# Nanobody substitutions against a Dendrobium RBR-type E3 ubiquitin transferase

Target sequence: MSNLRTVDLHCGICVQDKPISDFIFINGCSHRYCSKCIGTYVSMKIRNNMAKIACPQPGCKDGSLEPELCKPVLARELFDRWSNALIKDKLYCPYKDCSALLITDIWKDKEGCPYCNRFFCFKCKSPWHPELTCEDFKKLGKNEIDMEDLMLMELAKRQGWKRCPFCRFYVEKVSGCLSLKCRCGHVFCYNCGTTMTEDHYCAACGH

Starting nanobody, numbered sequentially along the chain: EVQLVESGGGLVQAGGSLRLSCVASGITFSIIATAWYRQPPGNERDWVATIGRRGTRYADSVKGRFTVSRDNAKNTLYLQMNSLEPEDTATYYCWDWGESIWGQGTLVTVSS

Modelled complex:
């Protein structure tokens, strides 16, 4: 037993040989790296708001790191941030095909998910909604689904608003142009709702 | 978005030299370590060389022939390959430990 510290292992990250006692062995796989490199690696992932931190080995799918294993090599603030994200105030990427667990601390209003790279609104935890406040975005979605649609339809009729045939959001006509472009990107005819590919001409209406 | 882009690959005769570059775009290059790997046709990716904060390491098959270096001001990793052999034929990839990303690769073919 006294000879275990005489064996040096190679750390593939810092490119140094160190005693085996300086290594962290990653759970779920056979990979290991020196404590200092794991500390730096994990700290960078936590600062990038990643709650699930994979093994550093390129291509490894089985290994993962966890707060208890890394506790001796993390600043207390980072350890607490990571632990809390895994246990208490969970934040998930709002895109359903991603749903990655994220660290919830200090975020800007508009942030990119570090896993899927899409932007979302941190304030309301929904897909990014450019040019809308969180309140207005919520109201528009609610009004297009709710039984209160009758009141909105009456207002929309008076204001000349039309529903997008793809996403059902109301779109205001702000010019004499017959083509309307919804925030979802769909272009349609103001008069009949038919999808348009050319400005100012609707084949279905002949205008 | 962070990307690694390799370049400098090509066809070279045995005994020749090539210099590969890997440029990081988007965010600053990692301060931890970066590496070169290669994938010979029909085989798995093999480690070639690593440059870390305090040194370099090389696979035994390339020691003395390959030199890895980094220009932090240009966010560029280099691999100088001398005395190339047909066995060095592969797609060469750079890897960054900080961002955990690969480049797209650059093909090196060494003819006999």
């Amino acid at each position: 037993m006294s000879n275990l510290r005489t064996v040096d292992l190679h750390c593939g990250i810092c490119v140094q040989d160190k005693p085996i006692s300086d290594f962290i062995f990653i759970n779920g796989c056979s990979h290991r790296y020196c404590s200092k490199c794991i500390g730096t690696y994990v700290s960078m992932k936590i600062r990038n708001n990643m709650a699930k931190i994979a093994c550093p080995q390129p291509g490894c799918k089985d290994g993962s790191l966890e707060p208890e294993l890394c506790k001796p090599v993390l600043a207390r603030e980072l350890f607490d941030r990571w632990s809390n994200a895994l246990i208490k105030d969970k934040l998930y990427c709002p895109y359903k095909d991603c749903s990655a667990l994220l660290i919830t601390d200090i975020w800007k209003d508009k942030e990119g998910c570090p896993y899927c790279n899409r932007f979302f609104c941190f304030k309301c935890k929904s897909p990014w909604h450019p040019e809308l406040t969180c309140e207005d975005f919520k109201k528009l979605g609610k009004n297009e689904i709710d039984m209160e649609d009758l009141m909105l339809m009456e207002l929309a009729k008076r204001q000349g608003w039309k529903r997008c045939p793809f996403c059902r959001f109301y779109v205001e006509k702000v010019s004499g142009c017959l083509s309307l472009k919804c925030r979802c990107g769909h272009v349609f005819c103001y008069n009949c709702g038919t999808t348009m590919t050319e400005d100012h001409y609707c084949a279905a209406c002949g205008h | 978005e962070v990307q690694l882009v390799e370049s400098g690959g090509g066809l070279v005769q045995a005994g020749g030299s090539l210099r590969l570059s890997c440029v990081a775009s988007g965010i600053t290059f990692s301060i931890i370590a970066t590496a070169w790997y290669r994938q010979p046709p029909g085989n798995e990716r093999d480690w070639v060389a690593t440059i870390g904060r305090r040194g370099t390491r090389y696979a035994d098959s390339v020691k003395g022939r390959f030199t890895v270096s980094r220009d932090n001001a240009k966010n560029t990793l280099y691999l100088q390959m001398n005395s190339l052999e047909p066995e060095d034929t592969a797609t060469y990839y750079c890897w960054d430990w900080g961002e955990s990303i690969w480049g797209q690769g650059t093909l090196v073919t060494v003819s006999s």

All structures and binding outcomes described here are predicted by computation, and none has been measured.

## CDR1 and the target's I13

The substitution A33G, in the binder's CDR1, ranks far higher than the starting design. The alanine methyl group rests against target I13, whereas glycine makes no lasting contact. Its binder neighbor I32, already lying against target T40 and M44, now also reaches I13 and Y41. Removing the methyl probably lets the loop settle closer and seat I32 more fully. This variant becomes the template, the best design so far and the basis for further substitutions.

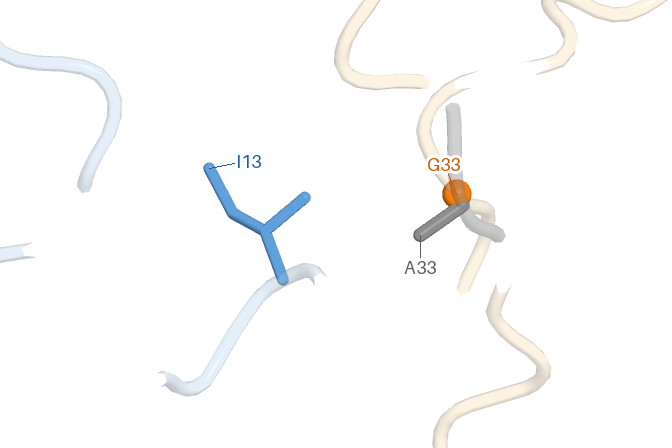
A33G beside target I13, with the old side chain in gray, the new one in orange and target residues in blue. Dashes in these pictures mark polar contacts in a single prediction; the text goes by what most predictions agree on, which may be fewer bonds.

## CDR3, CDR2 and the target's K45

S100Q, in CDR3, ranks far lower than the template. The serine forms a hydrogen bond with target K45, and with glutamine in its place the binder has no reliably predicted position on the target. Glutamine can also accept hydrogen bonds, but its greater length may carry the polar group past the lysine.

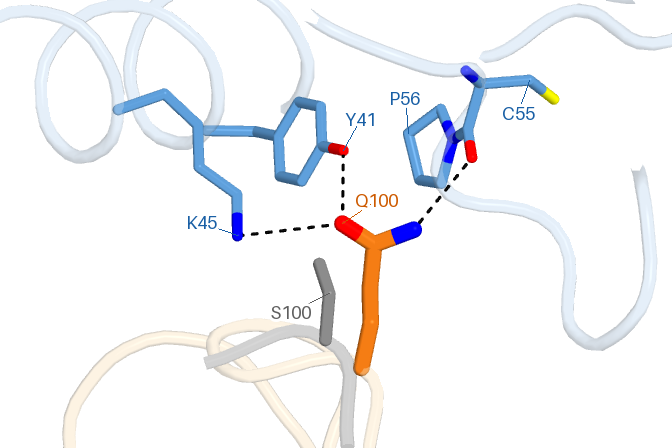
S100Q with target Y41, K45, C55 and P56.

A variant combining T56W and R57N in CDR2 with G98W in CDR3 also ranks far lower. In the template, binder T56 only grazes target V15, R57 lies against V15 and H10 and hydrogen-bonds to the latter, and the backbone of G98 bonds to target K45. No dependable complex emerges for the variant. The tryptophans may crowd the interface and asparagine may lack the reach of arginine, but these effects cannot be separated.

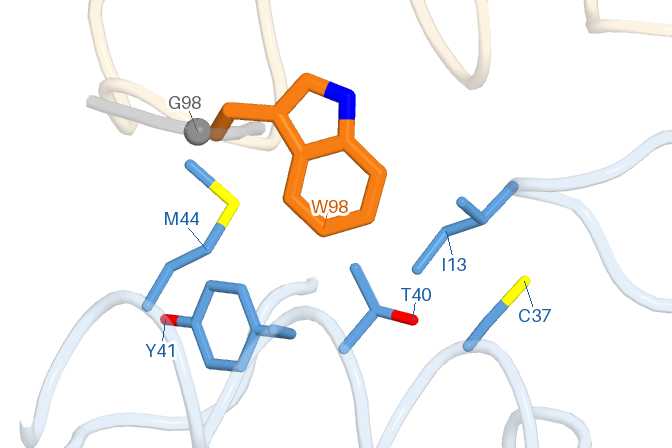
G98W with target I13, C37, T40, Y41 and M44.

## The nonpolar contacts of binder positions 32 and 97

Together, I32M in CDR1 and W97Y in CDR3 rank higher than the template. Methionine keeps the isoleucine's contacts with target I13, T40, Y41 and M44 and adds C37, plausibly because its unbranched chain extends further along the helix. Tyrosine gives up the tryptophan's hydrogen bond to the backbone of target P56, but stays against I13 and P56 and also meets P58. Proline rings are good partners for a flat aromatic face. Either substitution could account for the gain, and both enter the template.

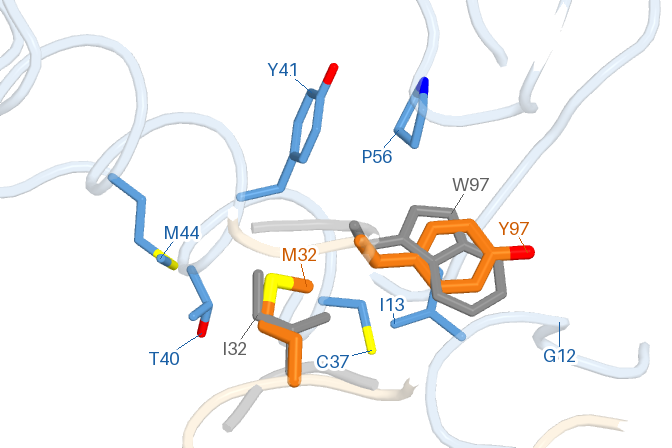
W97Y and I32M with target G12, I13, C37, T40, Y41, M44 and P56.

With M32V, T56W and S100W, the design ranks far lower, and its placement on the target is uncertain. Valine is probably too short to span the surface that methionine covers, from target I13 to M44. The tryptophans add bulk where binder T56 skims target V15 and where S100 bonds to target K45. Any of these changes could be responsible.

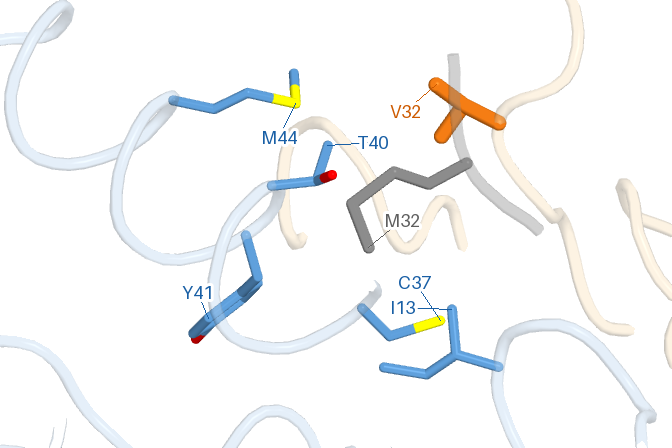
M32V, overlaid on the template's pose, with target I13, C37, T40, Y41 and M44.

Y97H alone ranks far lower. Histidine retains the contact with target I13 but loses those that tyrosine makes with P56 and P58. Its smaller, more polar ring appears unable to cover the prolines, so aromatic character by itself does not seem sufficient here.

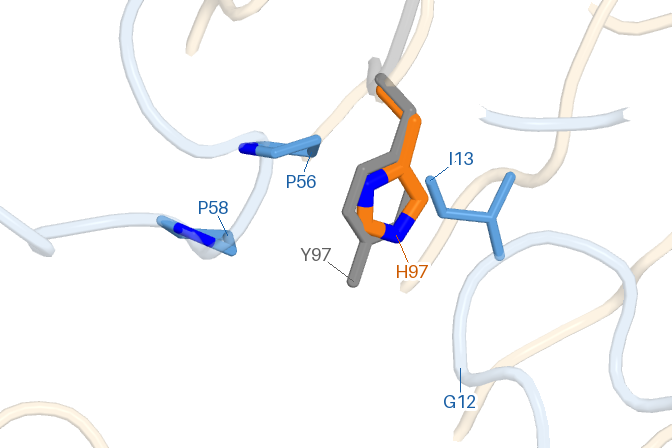
Y97H with target G12, I13, P56 and P58.

## Side-chain size across the binding loops

The S100L variant ranks far lower than the template. Leucine finds nonpolar contacts with target Y41 and P56, but it cannot form the serine's hydrogen bond to target K45. The added contact evidently fails to make up for the lost bond, or for the room that a larger side chain demands.

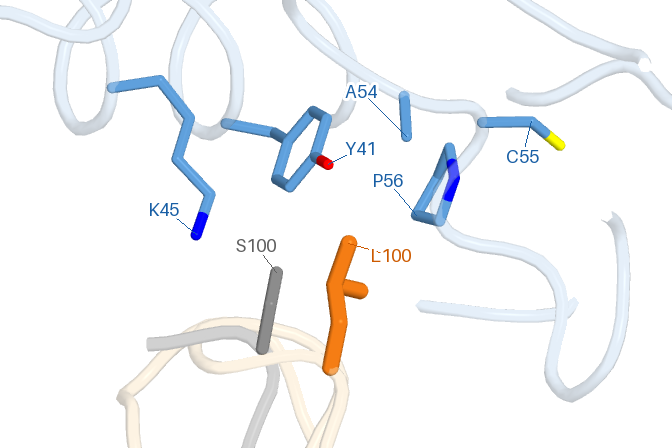
S100L with target Y41, K45, A54, C55 and P56.

Pairing G52L in CDR2 with Y97V in CDR3 gives a far lower rank and no trustworthy binding arrangement. Binder G52 sits just at the edge of contact with target I13, C14 and V15, which may leave no room for leucine. Valine, meanwhile, is unlikely to bridge target I13, P56 and P58 as tyrosine does. Neither explanation is tested separately.

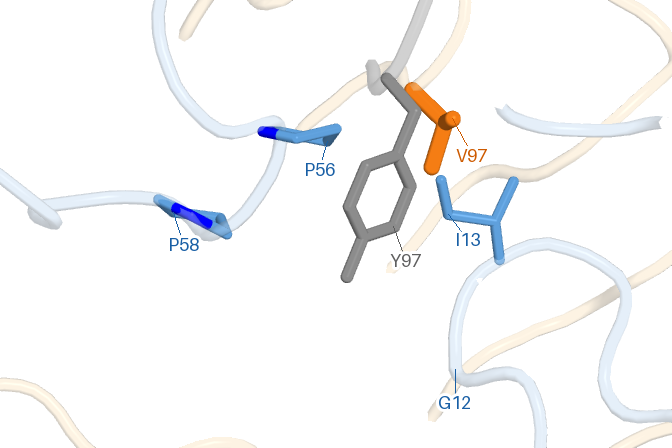
Y97V, overlaid on the template's pose, with target G12, I13, P56 and P58.

G55I in CDR2, combined with Y97M, likewise ranks far lower, and the complex cannot be modelled with confidence. Binder G55 brushes target V15, and a branched isoleucine could obstruct that approach or strain the CDR2 turn. Methionine is nonpolar but offers target P56 and P58 no flat ring. The result is consistent with an aromatic preference at binder position 97, although the accompanying substitution prevents a firm conclusion.

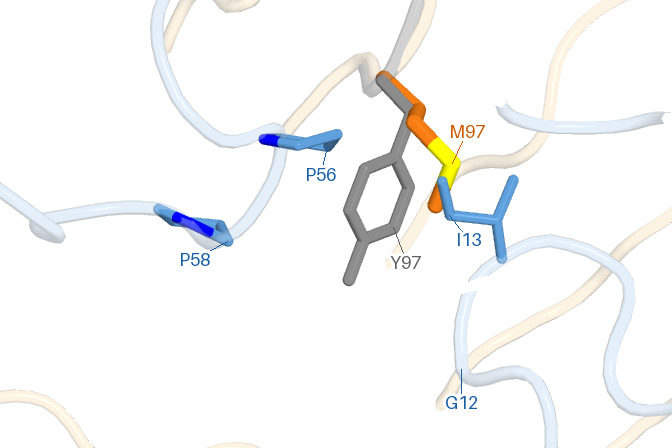
Y97M, overlaid on the template's pose, with target G12, I13, P56 and P58.

On its own, G33L ranks far lower. The glycine is only marginally in contact with target I13, and leucine leaves the binder without a well-defined docking position. Since even alanine ranks well below glycine, the likely cause is a lack of space. A light contact does not necessarily mark a cavity that can be filled.

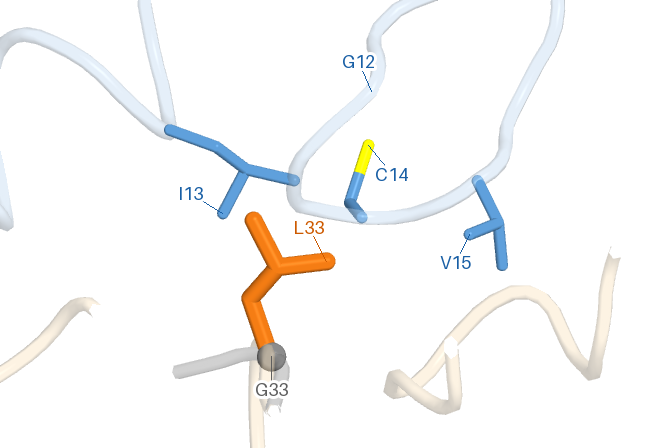
G33L, overlaid on the template's pose, with target G12, I13, C14 and V15.

The combination of G33S, G55A and S100G ranks far lower as well. Binder S33 touches target I13 and hydrogen-bonds to its backbone, and binder A55 makes firmer contact with target V15 than glycine does. At position 100, however, glycine loses the hydrogen bond to target K45 and remains only loosely in touch with it. That loss, or renewed crowding at position 33, may outweigh the new contacts.

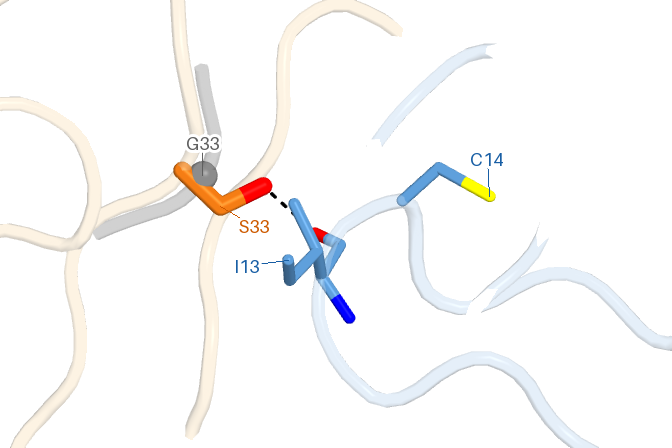
G33S with target I13 and C14.

G52V with R57Y, both in CDR2, ranks far lower and yields no convincing bound structure. Valine adds a branched side chain where binder G52 passes close to target I13, C14 and V15. Tyrosine removes the charge of binder R57, which in this template forms a salt bridge with target D17 while lying along H10 and V15. Crowding and the lost charge are both plausible causes.

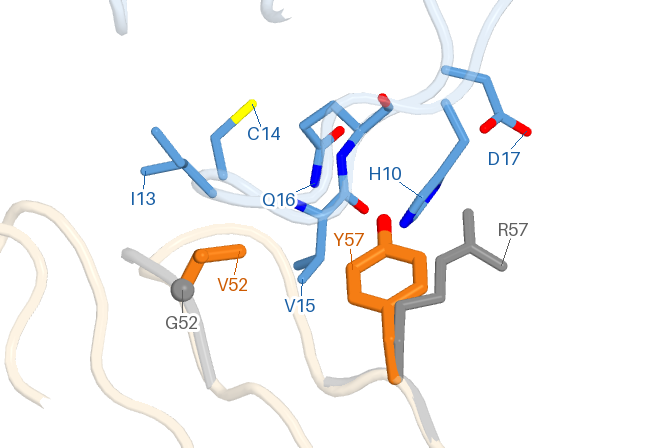
R57Y and G52V, overlaid on the template's pose, with target H10, I13, C14, V15, Q16 and D17.

S100K ranks far lower than the template. The lysine reaches target Y41 and P56 and donates a hydrogen bond to the backbone of target C55, but the bond to target K45 is gone. It also brings a positive charge near that lysine. Because the uncharged glutamine and leucine fare poorly too, the simpler inference is that the site favors a short hydroxyl-bearing side chain.

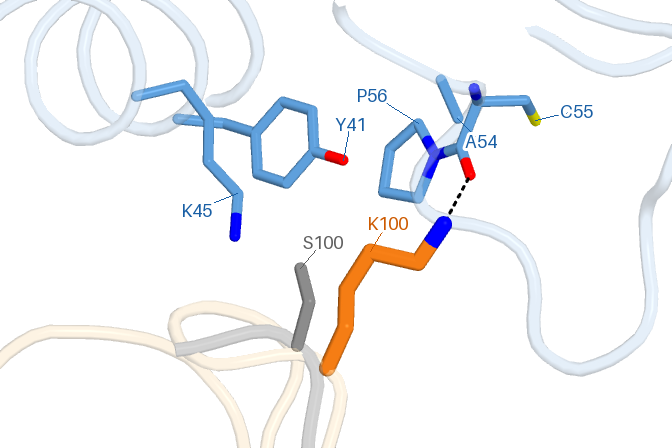
S100K with target Y41, K45, A54, C55 and P56.

## CDR1 and CDR2 along the target's helix and strand

I31F, in CDR1, ranks about level with the template and is not carried forward. The isoleucine has only glancing contact with target T40 and M44, and phenylalanine makes no persistent contact at all. This position seems peripheral enough to accept a larger side chain without benefiting from it.

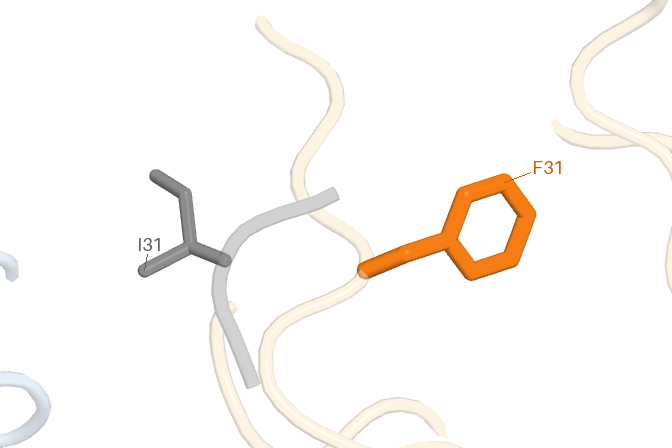
I31F, with the template overlaid on the variant's pose and no target residue near enough to be drawn.

The single substitution R57P ranks far lower, with no credible placement of the binder. Proline cannot reproduce the arginine's reach to target H10 and V15 or its salt bridge with D17. It also restricts the backbone and removes an amide hydrogen, so distortion of CDR2 may contribute as much as the missing side chain.

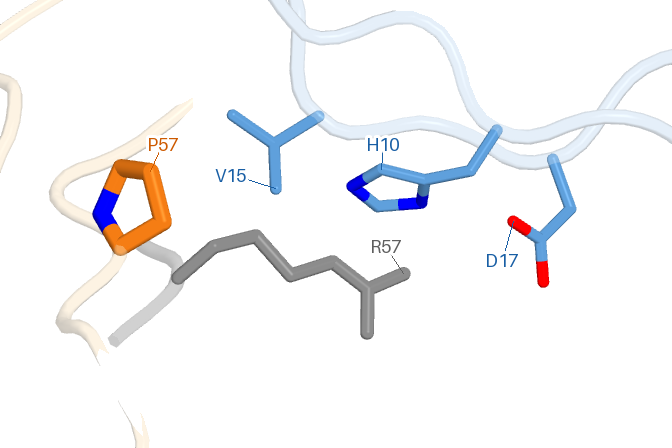
R57P with target H10, V15 and D17.

A variant carrying S30G and M32L in CDR1 and R54G in CDR2 ranks higher and becomes the template. Binder position 30 has no stable target contact as either serine or glycine. Leucine at position 32 keeps target I13, C37, T40 and Y41 but lets go of M44. Binder R54 only skirts target Q16, whereas the glycine replacing it forms a backbone-to-backbone hydrogen bond with target C14. Binder R53 gains the same kind of bond to C14, while R57 loses contact with target V15.

Glycine may allow CDR2 to turn its backbone toward the target, and it removes a positive charge that lies near target K36 in the starting design. This is a plausible source of the gain, but none of the substitutions is tested alone.

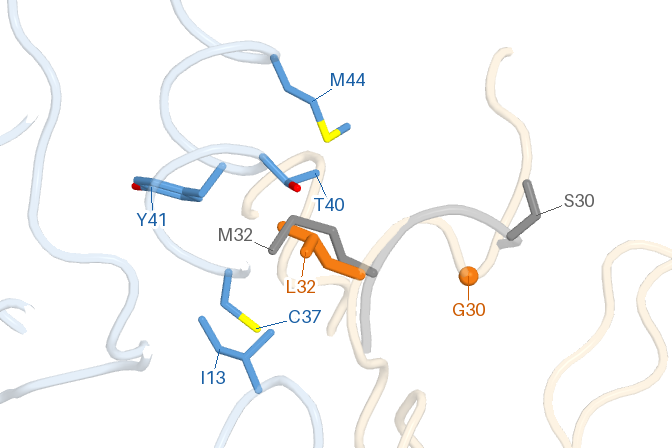
M32L and S30G with target I13, C37, T40, Y41 and M44.

## The resulting interface

The best design overall carries S30G, I32L, A33G, R54G and W97Y. It ranks far higher than the starting nanobody, and its interface is predicted with confidence.

Final sequence: EVQLVESGGGLVQAGGSLRLSCVASGITFGILGTAWYRQPPGNERDWVATIGRGGTRYADSVKGRFTVSRDNAKNTLYLQMNSLEPEDTATYYCWDYGESIWGQGTLVTVSS

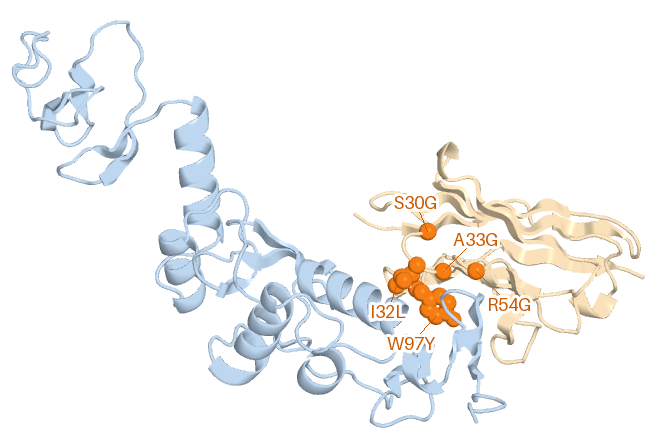
The whole final complex, with the target in pale blue, the binder in pale orange and side chains that differ from the start as orange spheres.

The predictions favor a medium-sized nonpolar side chain, leucine or methionine, at binder position 32, against target I13, C37, T40 and Y41. At position 97 they favor a large aromatic ring, with tyrosine covering target I13, P56 and P58. Binder Y37, W95 and W102 also surround target P58, and binder T50 meets target V15, although these positions are never varied.

The favored polar contacts rely on short side chains and the backbone. Serine at binder position 100 bonds to target K45, as do the backbones of binder G98 and E99, while the backbones of binder R53 and G54 bond to target C14. Arginine is the best supported residue at binder position 57, beside target H10, though its salt bridge with target D17 is not a constant feature.

Glycine is preferred at binder position 33 and is the cautious choice at 52, 55 and 98, where replacements are tried only in combination. The predictions argue against adding bulk at these positions, shrinking the ring at 97, placing proline at 57, or trading the hydrogen bond of S100 for extra contact from a longer side chain.